# Editing a minibinder against an Immunity 22 family protein

The target was an Immunity 22 family protein from an unclassified Stenotrophomonas. Its binding site was a patch of β-strands bordered by loops and a bit of helix.

Target sequence: MKVHWNDCGEGPTSDAPVELDLAQTQLVWSDEVRGVEGNFLGITDGSGNTVQFYFTEGIPDDVEDASHLTIVLVDFPVIEERGSYSKQVAIGEVAGLIAKVFEMGASYRSFSGLRFVEW

Starting binder, 93 residues: MAMLVRFTFDNDNGIDKEIVKKAFEDKGIVVLSISDYKDSNGKDKVMLVALPPNLELRKKAKNLLPLEVRAGAVSDFLSITKEQYEKLVKLKN

This is the structural model for those sequences.
Amino acid sequence: MKVHWNDCGEGPTSDAPVELDLAQTQLVWSDEVRGVEGNFLGITDGSGNTVQFYFTEGIPDDVEDASHLTIVLVDFPVIEERGSYSKQVAIGEVAGLIAKVFEMGASYRSFSGLRFVEW
Amino acid sequence: MAMLVRFTFDNDNGIDKEIVKKAFEDKGIVVLSISDYKDSNGKDKVMLVALPPNLELRKKAKNLLPLEVRAGAVSDFLSITKEQYEKLVKLKN
Repeated sequence: MKVHWNDCGEGPTSDAPVELDLAQTQLVWSDEVRGVEGNFLGITDGSGNTVQFYFTEGIPDDVEDASHLTIVLVDFPVIEERGSYSKQVAIGEVAGLIAKVFEMGASYRSFSGLRFVEW
Repeated sequence: MAMLVRFTFDNDNGIDKEIVKKAFEDKGIVVLSISDYKDSNGKDKVMLVALPPNLELRKKAKNLLPLEVRAGAVSDFLSITKEQYEKLVKLKN
């Protein structure tokens, strides 16, 4: 799948993503994208569906104990709807979600617990 | 790299949305929307959605918020392609 990321200003952009398999993408997530606010990894499937895993800047309103847990925004943009389907997950959940993206694709319809956020 | 940014913050003092929108637009940052909402606790919040055209303007965007809301603002960013950026710019009100 096509993968883009930001590690403190470094990494391939969404205009010039890198074709990676599951194992390579998991290594980028674990080793290249530091878990600091503002960093992200995104995956685009063969149908053009995209998901992004983003380290939120600031303390989200709905997180009870953010001091013990790094929160990742899982975000499925849908430009034609002028919005995205999203949820917040603990950082430890992301590896399983990446594996599911490679199995099922990056369509928000394959994932649960999402809410639509209009832009 | 173009981006979509979402800032959410408390609106206890009632910000002037037109002044904030102008501050962003004066720097070349398109504002898609500024909307009021209530969080799960019933607290008044604002969501501002903007399109910084590059990483440099993305880094500066939070500083365009009024000082009183800046430190507490939550920022979420989405990397978008140049084509997506141009499409969204054409869709603004």

Every structure and outcome here came from prediction, not measurement. Each mutant was built on the running best, initially the starting binder, and compared with it.

## p.Asp39Glu and p.Leu78Phe

Combining p.Asp39Glu in strand 2 with p.Leu78Phe in strand 4 ranked far worse. Asp39 had sat near the target's like-charged Asp61, while Leu78 nestled against target Gln52, Pro77 and Trp119. The mutant could not be placed reliably, so crowding by the ring and repulsion of the longer acid both remained guesses.

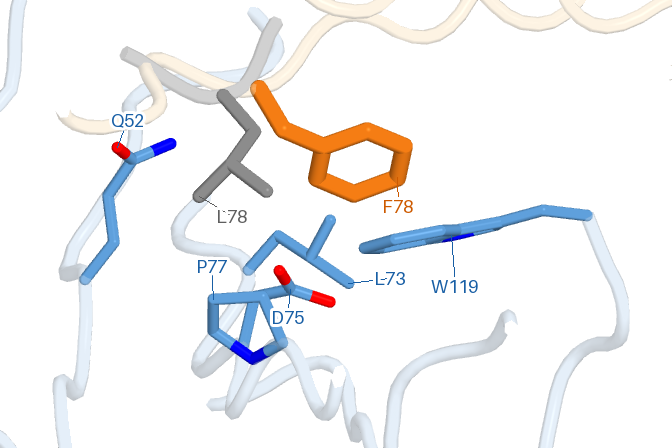
The p.Leu78Phe edit, old side chain gray and new orange, with target Gln52, Leu73, Asp75, Pro77 and Trp119 in blue. Each close-up shows one of several predicted models, with close polar atoms joined by dashes; only those that persist from model to model count as bonds in the text.

## p.Ser33Asp and p.Ile80Val

The mutant carrying p.Ser33Asp in strand 2 and p.Ile80Val in a loop ranked far worse, with no dependable binding pose. Ser33 had only grazed target Arg82 and Trp119, and Ile80 had hydrogen-bonded to target Ser14 through its backbone. Those contacts did not explain so large a drop.

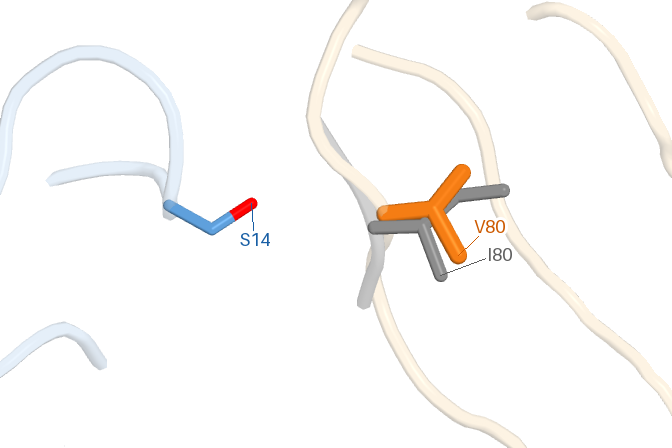
The p.Ile80Val edit beside target Ser14, overlaid on the earlier pose.

## p.Leu4Gly and p.Ser40Arg

With p.Leu4Gly in strand 1 and p.Ser40Arg in a loop, the design ranked far worse and its placement became uncertain. Leu4 had rested on target Trp119, and Ser40 had hydrogen-bonded to target Asp62. Glycine removes hydrophobic surface and tends to destabilize strands, though either edit could have been responsible.

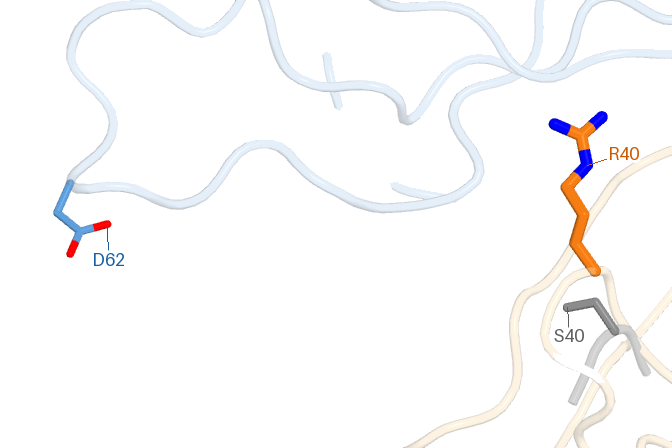
The p.Ser40Arg edit beside target Asp62.

## p.Met1Ile

On its own, p.Met1Ile at the binder's N-terminus ranked far worse. Methionine had lain against target Thr13, whereas isoleucine met target Asp15. The binder shifted, losing its Ser40 hydrogen bond and the salt bridges from its Lys45 and Arg58 to target Asp61 and Glu57. A branched side chain may have fitted this target loop poorly.

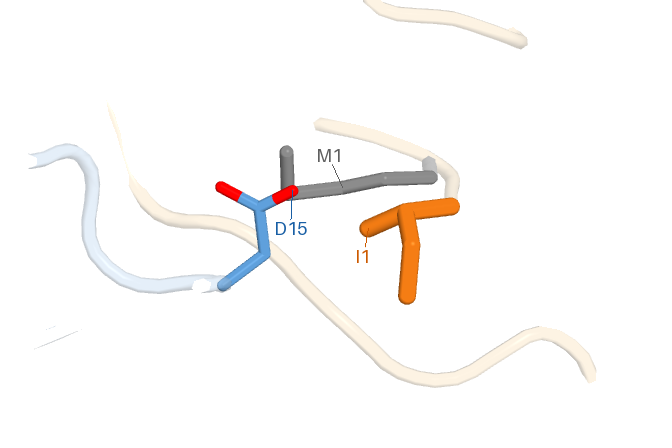
The p.Met1Ile edit near target Asp15, with the old binder overlaid on the new pose.

## p.Ser40Leu and p.Thr81Arg

The loop edits p.Ser40Leu and p.Thr81Arg together ranked worse. In a shifted pose, Leu40 traded the bond to target Asp62 for contact with target Ile71 and a backbone hydrogen bond to target Glu57. Arg81 found no lasting partner where threonine had touched target Ser14. The binder's Lys45 and Arg58 salt bridges also went, as did its Ser75 backbone pairing with target Glu57.

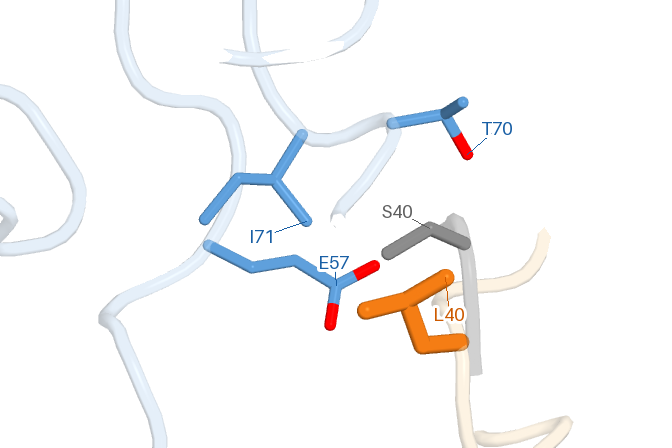
The p.Ser40Leu edit with target Glu57, Thr70 and Ile71, the old binder overlaid on the new pose.

## p.Asp76Pro and p.Phe77Arg

In strand 4, p.Asp76Pro plus p.Phe77Arg ranked worse. Pro76 kept aspartate's contact with target Tyr54 but lost target Leu73 and the hydrogen bond to target Thr56. Arg77 gave up phenylalanine's packing against Tyr54 and its backbone bond to target Gln52, and the binder slid. Proline lacks a backbone NH and may have distorted the strand, but its effect was not isolated.

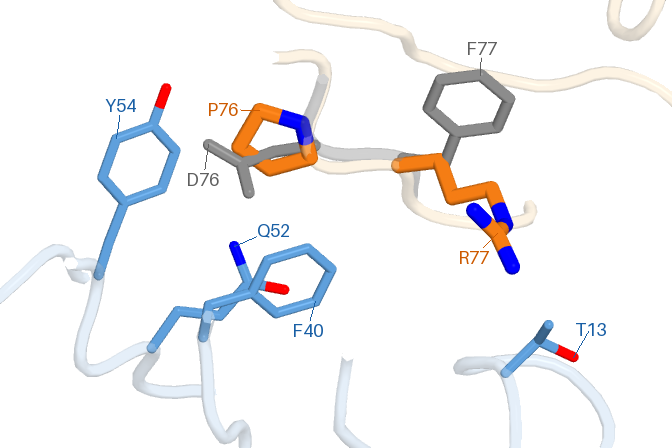
The p.Asp76Pro and p.Phe77Arg edits with target Thr13, Phe40, Gln52 and Tyr54, the old binder overlaid on the new pose.

## p.Ser33Ile and p.Met47Leu

Pairing p.Ser33Ile in strand 2 with p.Met47Leu in strand 3 ranked far worse and left no trustworthy pose. Ser33 had been marginal to the interface, while Met47 had leaned on target Val117. Perhaps position 33 tolerated little besides serine, or leucine could not match methionine's flexible reach.

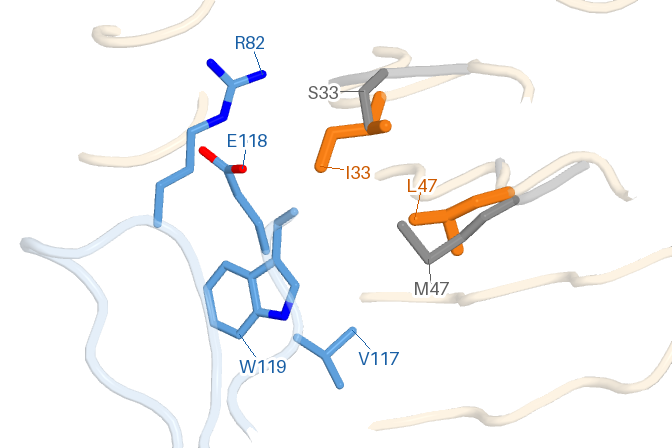
The p.Ser33Ile and p.Met47Leu edits overlaid on the earlier pose, with target Arg82, Val117, Glu118 and Trp119.

## p.Leu4Ala and p.Leu88Ala

The design ranked far worse with p.Leu4Ala in strand 1 and p.Leu88Ala in helix 4. Both leucines had pressed against target Trp119, and Leu88 also against target Ile79. No reliable pose emerged, plausibly because methyl groups were too small to cover this hydrophobic patch.

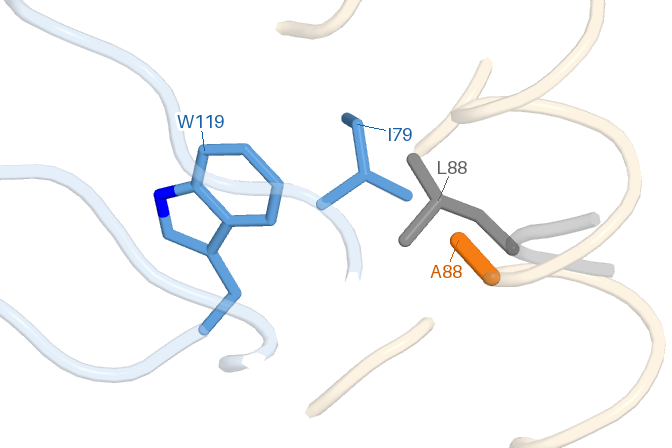
The p.Leu88Ala edit overlaid on the earlier pose, with target Ile79 and Trp119.

## p.Met1Gln and p.Leu91Met

Combining p.Met1Gln at the N-terminus with p.Leu91Met in helix 4 ranked better and gave a new running best. Gln1 kept methionine's packing against target Thr13 and added hydrogen bonds to target Thr13 and Ser14, including the latter's backbone. An amide can both donate and accept such bonds, which suits a hydroxyl-rich loop. Met91 settled against target Arg82, which leucine had only brushed, so either edit could have helped.

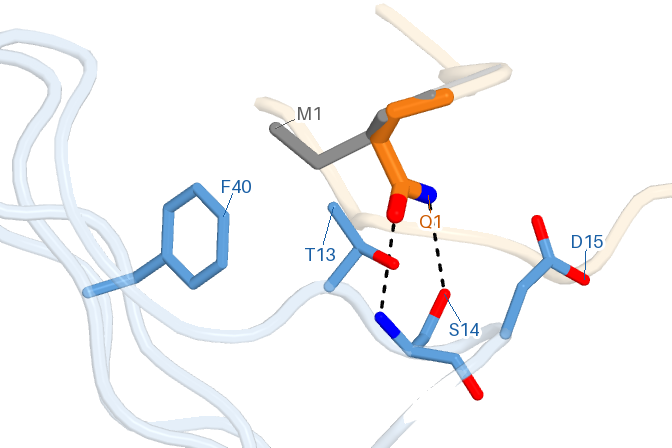
The p.Met1Gln edit with target Thr13, Ser14, Asp15 and Phe40.

## p.Gln1Tyr

At the same terminus, p.Gln1Tyr ranked worse. Tyrosine still lay against target Thr13 but made none of glutamine's hydrogen bonds, suggesting that those bonds mattered beyond simple packing.

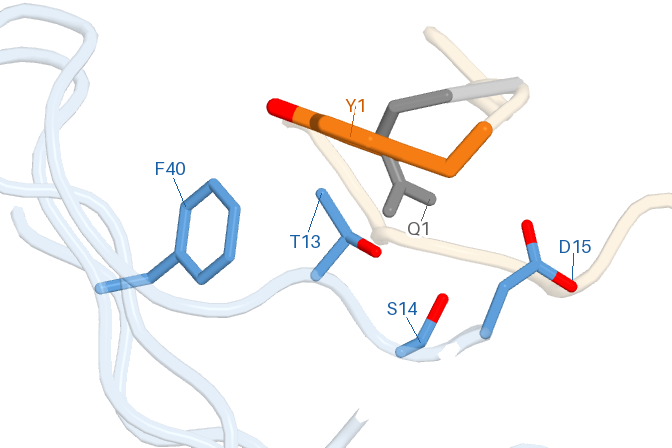
The p.Gln1Tyr edit with target Thr13, Ser14, Asp15 and Phe40.

## p.Phe77Gln and p.Leu88Lys

The mutant with p.Phe77Gln in strand 4 and p.Leu88Lys in helix 4 ranked far worse and adopted a different pose. Gln77 lost the grip on target Tyr54 and the backbone bond to target Gln52. Lys88 left target Ile79 and Trp119 and ended up near the target's likewise positive Arg82. Both edits put polar groups where hydrophobic ones had fitted, a likely cost.

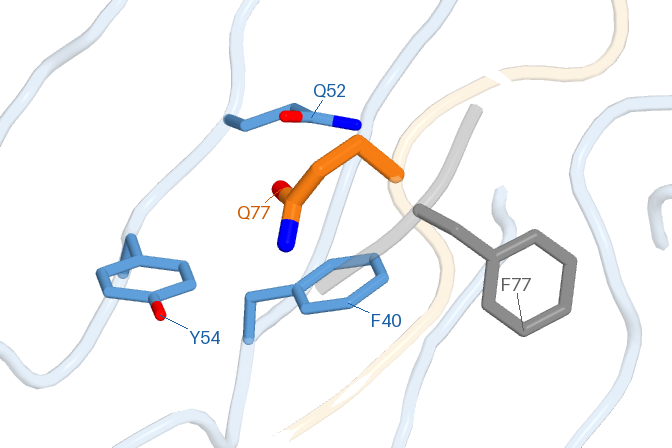
The p.Phe77Gln edit with target Phe40, Gln52 and Tyr54, the old binder overlaid on the new pose.

## p.Leu32Phe

In strand 2, p.Leu32Phe ranked about the same and was not kept. The ring retained contact with target Trp119 and lay against target Arg82, replacing leucine's backbone bond to it. Binder Ser33 and Met91 gained contacts while binder Arg6 lost target Val117, apparently an even trade.

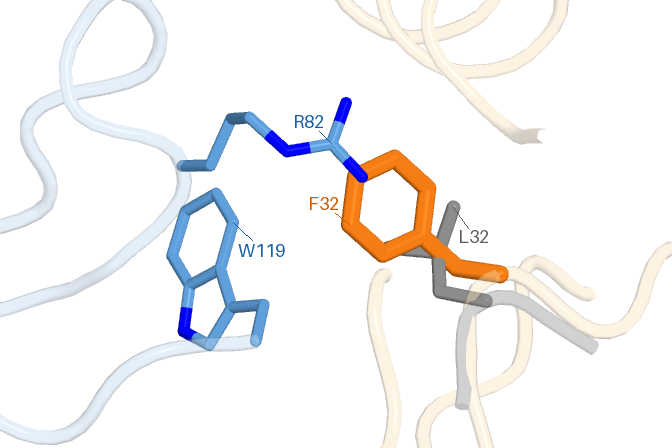
The p.Leu32Phe edit with target Arg82 and Trp119.

## p.Asp39Ala

The single edit p.Asp39Ala in strand 2 ranked far worse, and the binder could no longer be placed with confidence. Asp39 had no consistent target partner in the running best, so contacts did not explain this. It may have supported the binder's own fold.

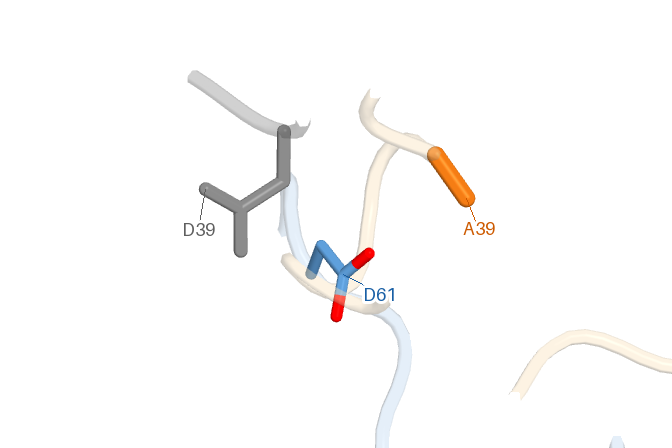
The p.Asp39Ala edit overlaid on the earlier pose, with target Asp61.

## p.Ser35Arg

Also in strand 2, p.Ser35Arg ranked better and was carried forward. Serine had made no lasting contact. The longer arginine packed against target Glu118, formed a salt bridge with it and hydrogen-bonded to the backbone of target Trp119. These gains seemingly outweighed the nearby positive charge of target Arg82, the loss of binder Lys45's salt bridge and the separation of binder Ser75 from target Glu57.

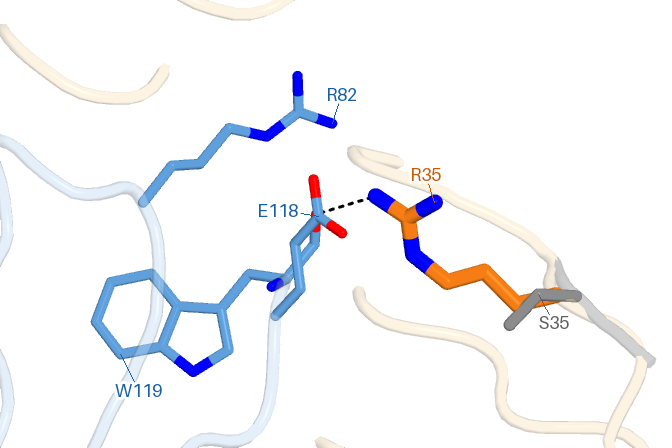
The p.Ser35Arg edit with target Arg82, Glu118 and Trp119.

## p.Phe77Val and p.Lys82Gln

Together, p.Phe77Val in strand 4 and p.Lys82Gln in helix 4 ranked better, and both joined the running best. Val77 preserved the backbone bond to target Gln52 and the packing against target Tyr54, while Gln82 preserved the backbone bond to target Asp15. Elsewhere, binder Ser40 met target Asp61 and binder Met3 left target Phe40. The contacts offered no clear cause, although valine's preference for strands might have contributed.

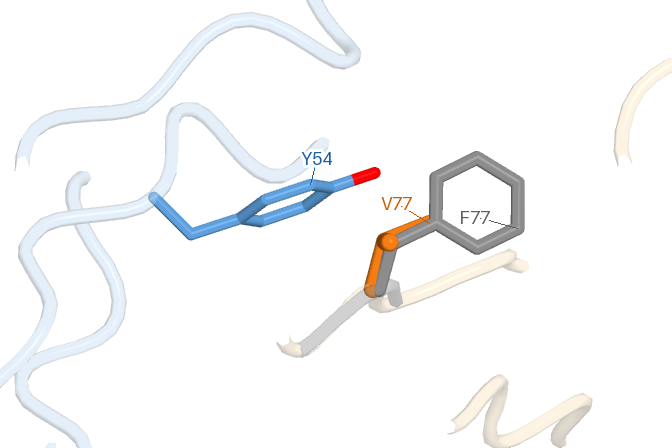
The p.Phe77Val edit beside target Tyr54.

## p.Ser79Ala

The ranking was essentially unchanged by p.Ser79Ala in strand 4, so serine stayed. Alanine lost the hydrogen bond to target Ser14 but still touched target Phe40 and bonded through its backbone to target Gln52. The hydroxyl appeared dispensable, though a new backbone bond from binder Met91 to target Arg82 may have compensated.

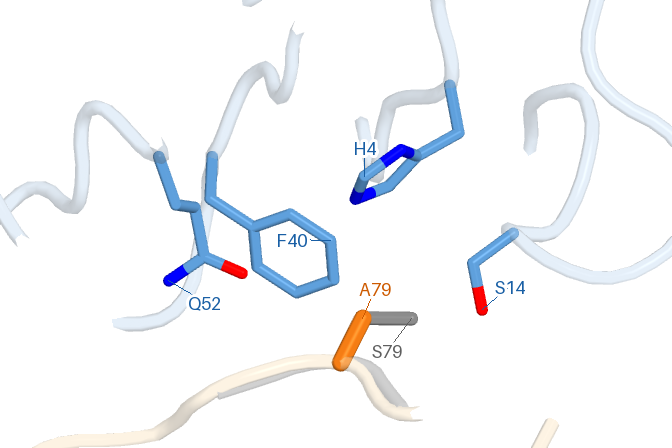
The p.Ser79Ala edit with target His4, Ser14, Phe40 and Gln52.

## p.Val77Ile and p.Ile80Ala

With p.Val77Ile in strand 4 and p.Ile80Ala in the following loop, the mutant ranked far worse. Ile77 lost valine's hold on target Gln52 and Tyr54, and position 80 went from skimming target Ser14 and Asp15 to having no stable partner. The pose shifted, costing binder Gln1, Arg35 and Ser40 their packing. Extra bulk at 77 or lost internal support from Ile80 could have been the cause.

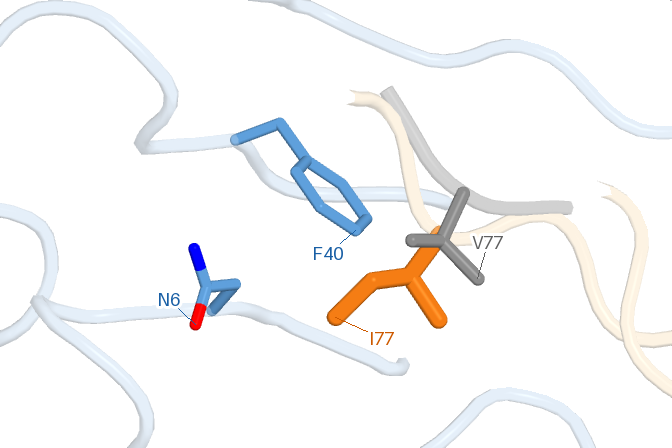
The p.Val77Ile edit with target Asn6 and Phe40, the old binder overlaid on the new pose.

## The final design and what the target wants

The overall best carried p.Met1Gln, p.Ser35Arg, p.Phe77Val, p.Lys82Gln and p.Leu91Met. It ranked far better than the start and had a confidently predicted interface.

Final sequence: QAMLVRFTFDNDNGIDKEIVKKAFEDKGIVVLSIRDYKDSNGKDKVMLVALPPNLELRKKAKNLLPLEVRAGAVSDVLSITQEQYEKLVKMKN

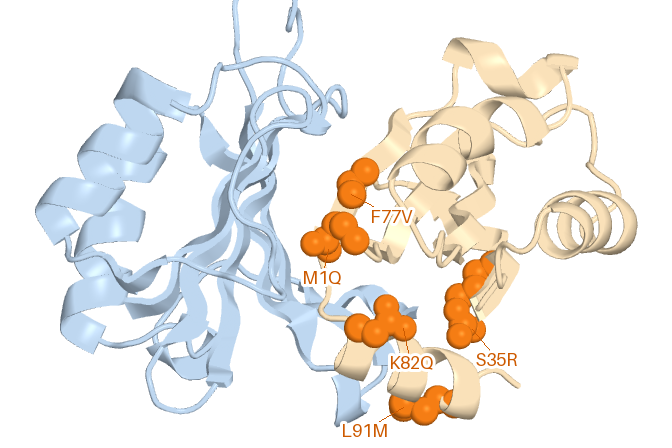
The final complex, target pale blue and binder pale orange, with side chains that differ from the start as orange spheres.

The predictions favored binder residues 75 to 79 lying along target Gln52 and Tyr54, held by backbone hydrogen bonds. That strand carried aspartate at 76, valine at 77, leucine at 78 and a small residue at 79. Hydrophobic binder side chains at 4, 32, 49, 78 and 88 surrounded target Trp119, and Met47 covered target Val117. Around this core, the predictions preferred long polar side chains: glutamine at 1 for target Thr13, and arginine at 35 for target Glu118, the only gain traced to a single edit.

They disfavored isoleucine or tyrosine at binder position 1 and alanine at 39. Less certainly, because the edits came in pairs, they argued against shrinking Leu4, Ile80 or Leu88, replacing Ser33 or Ser40, and placing proline at 76 or polar side chains at 77 or 88.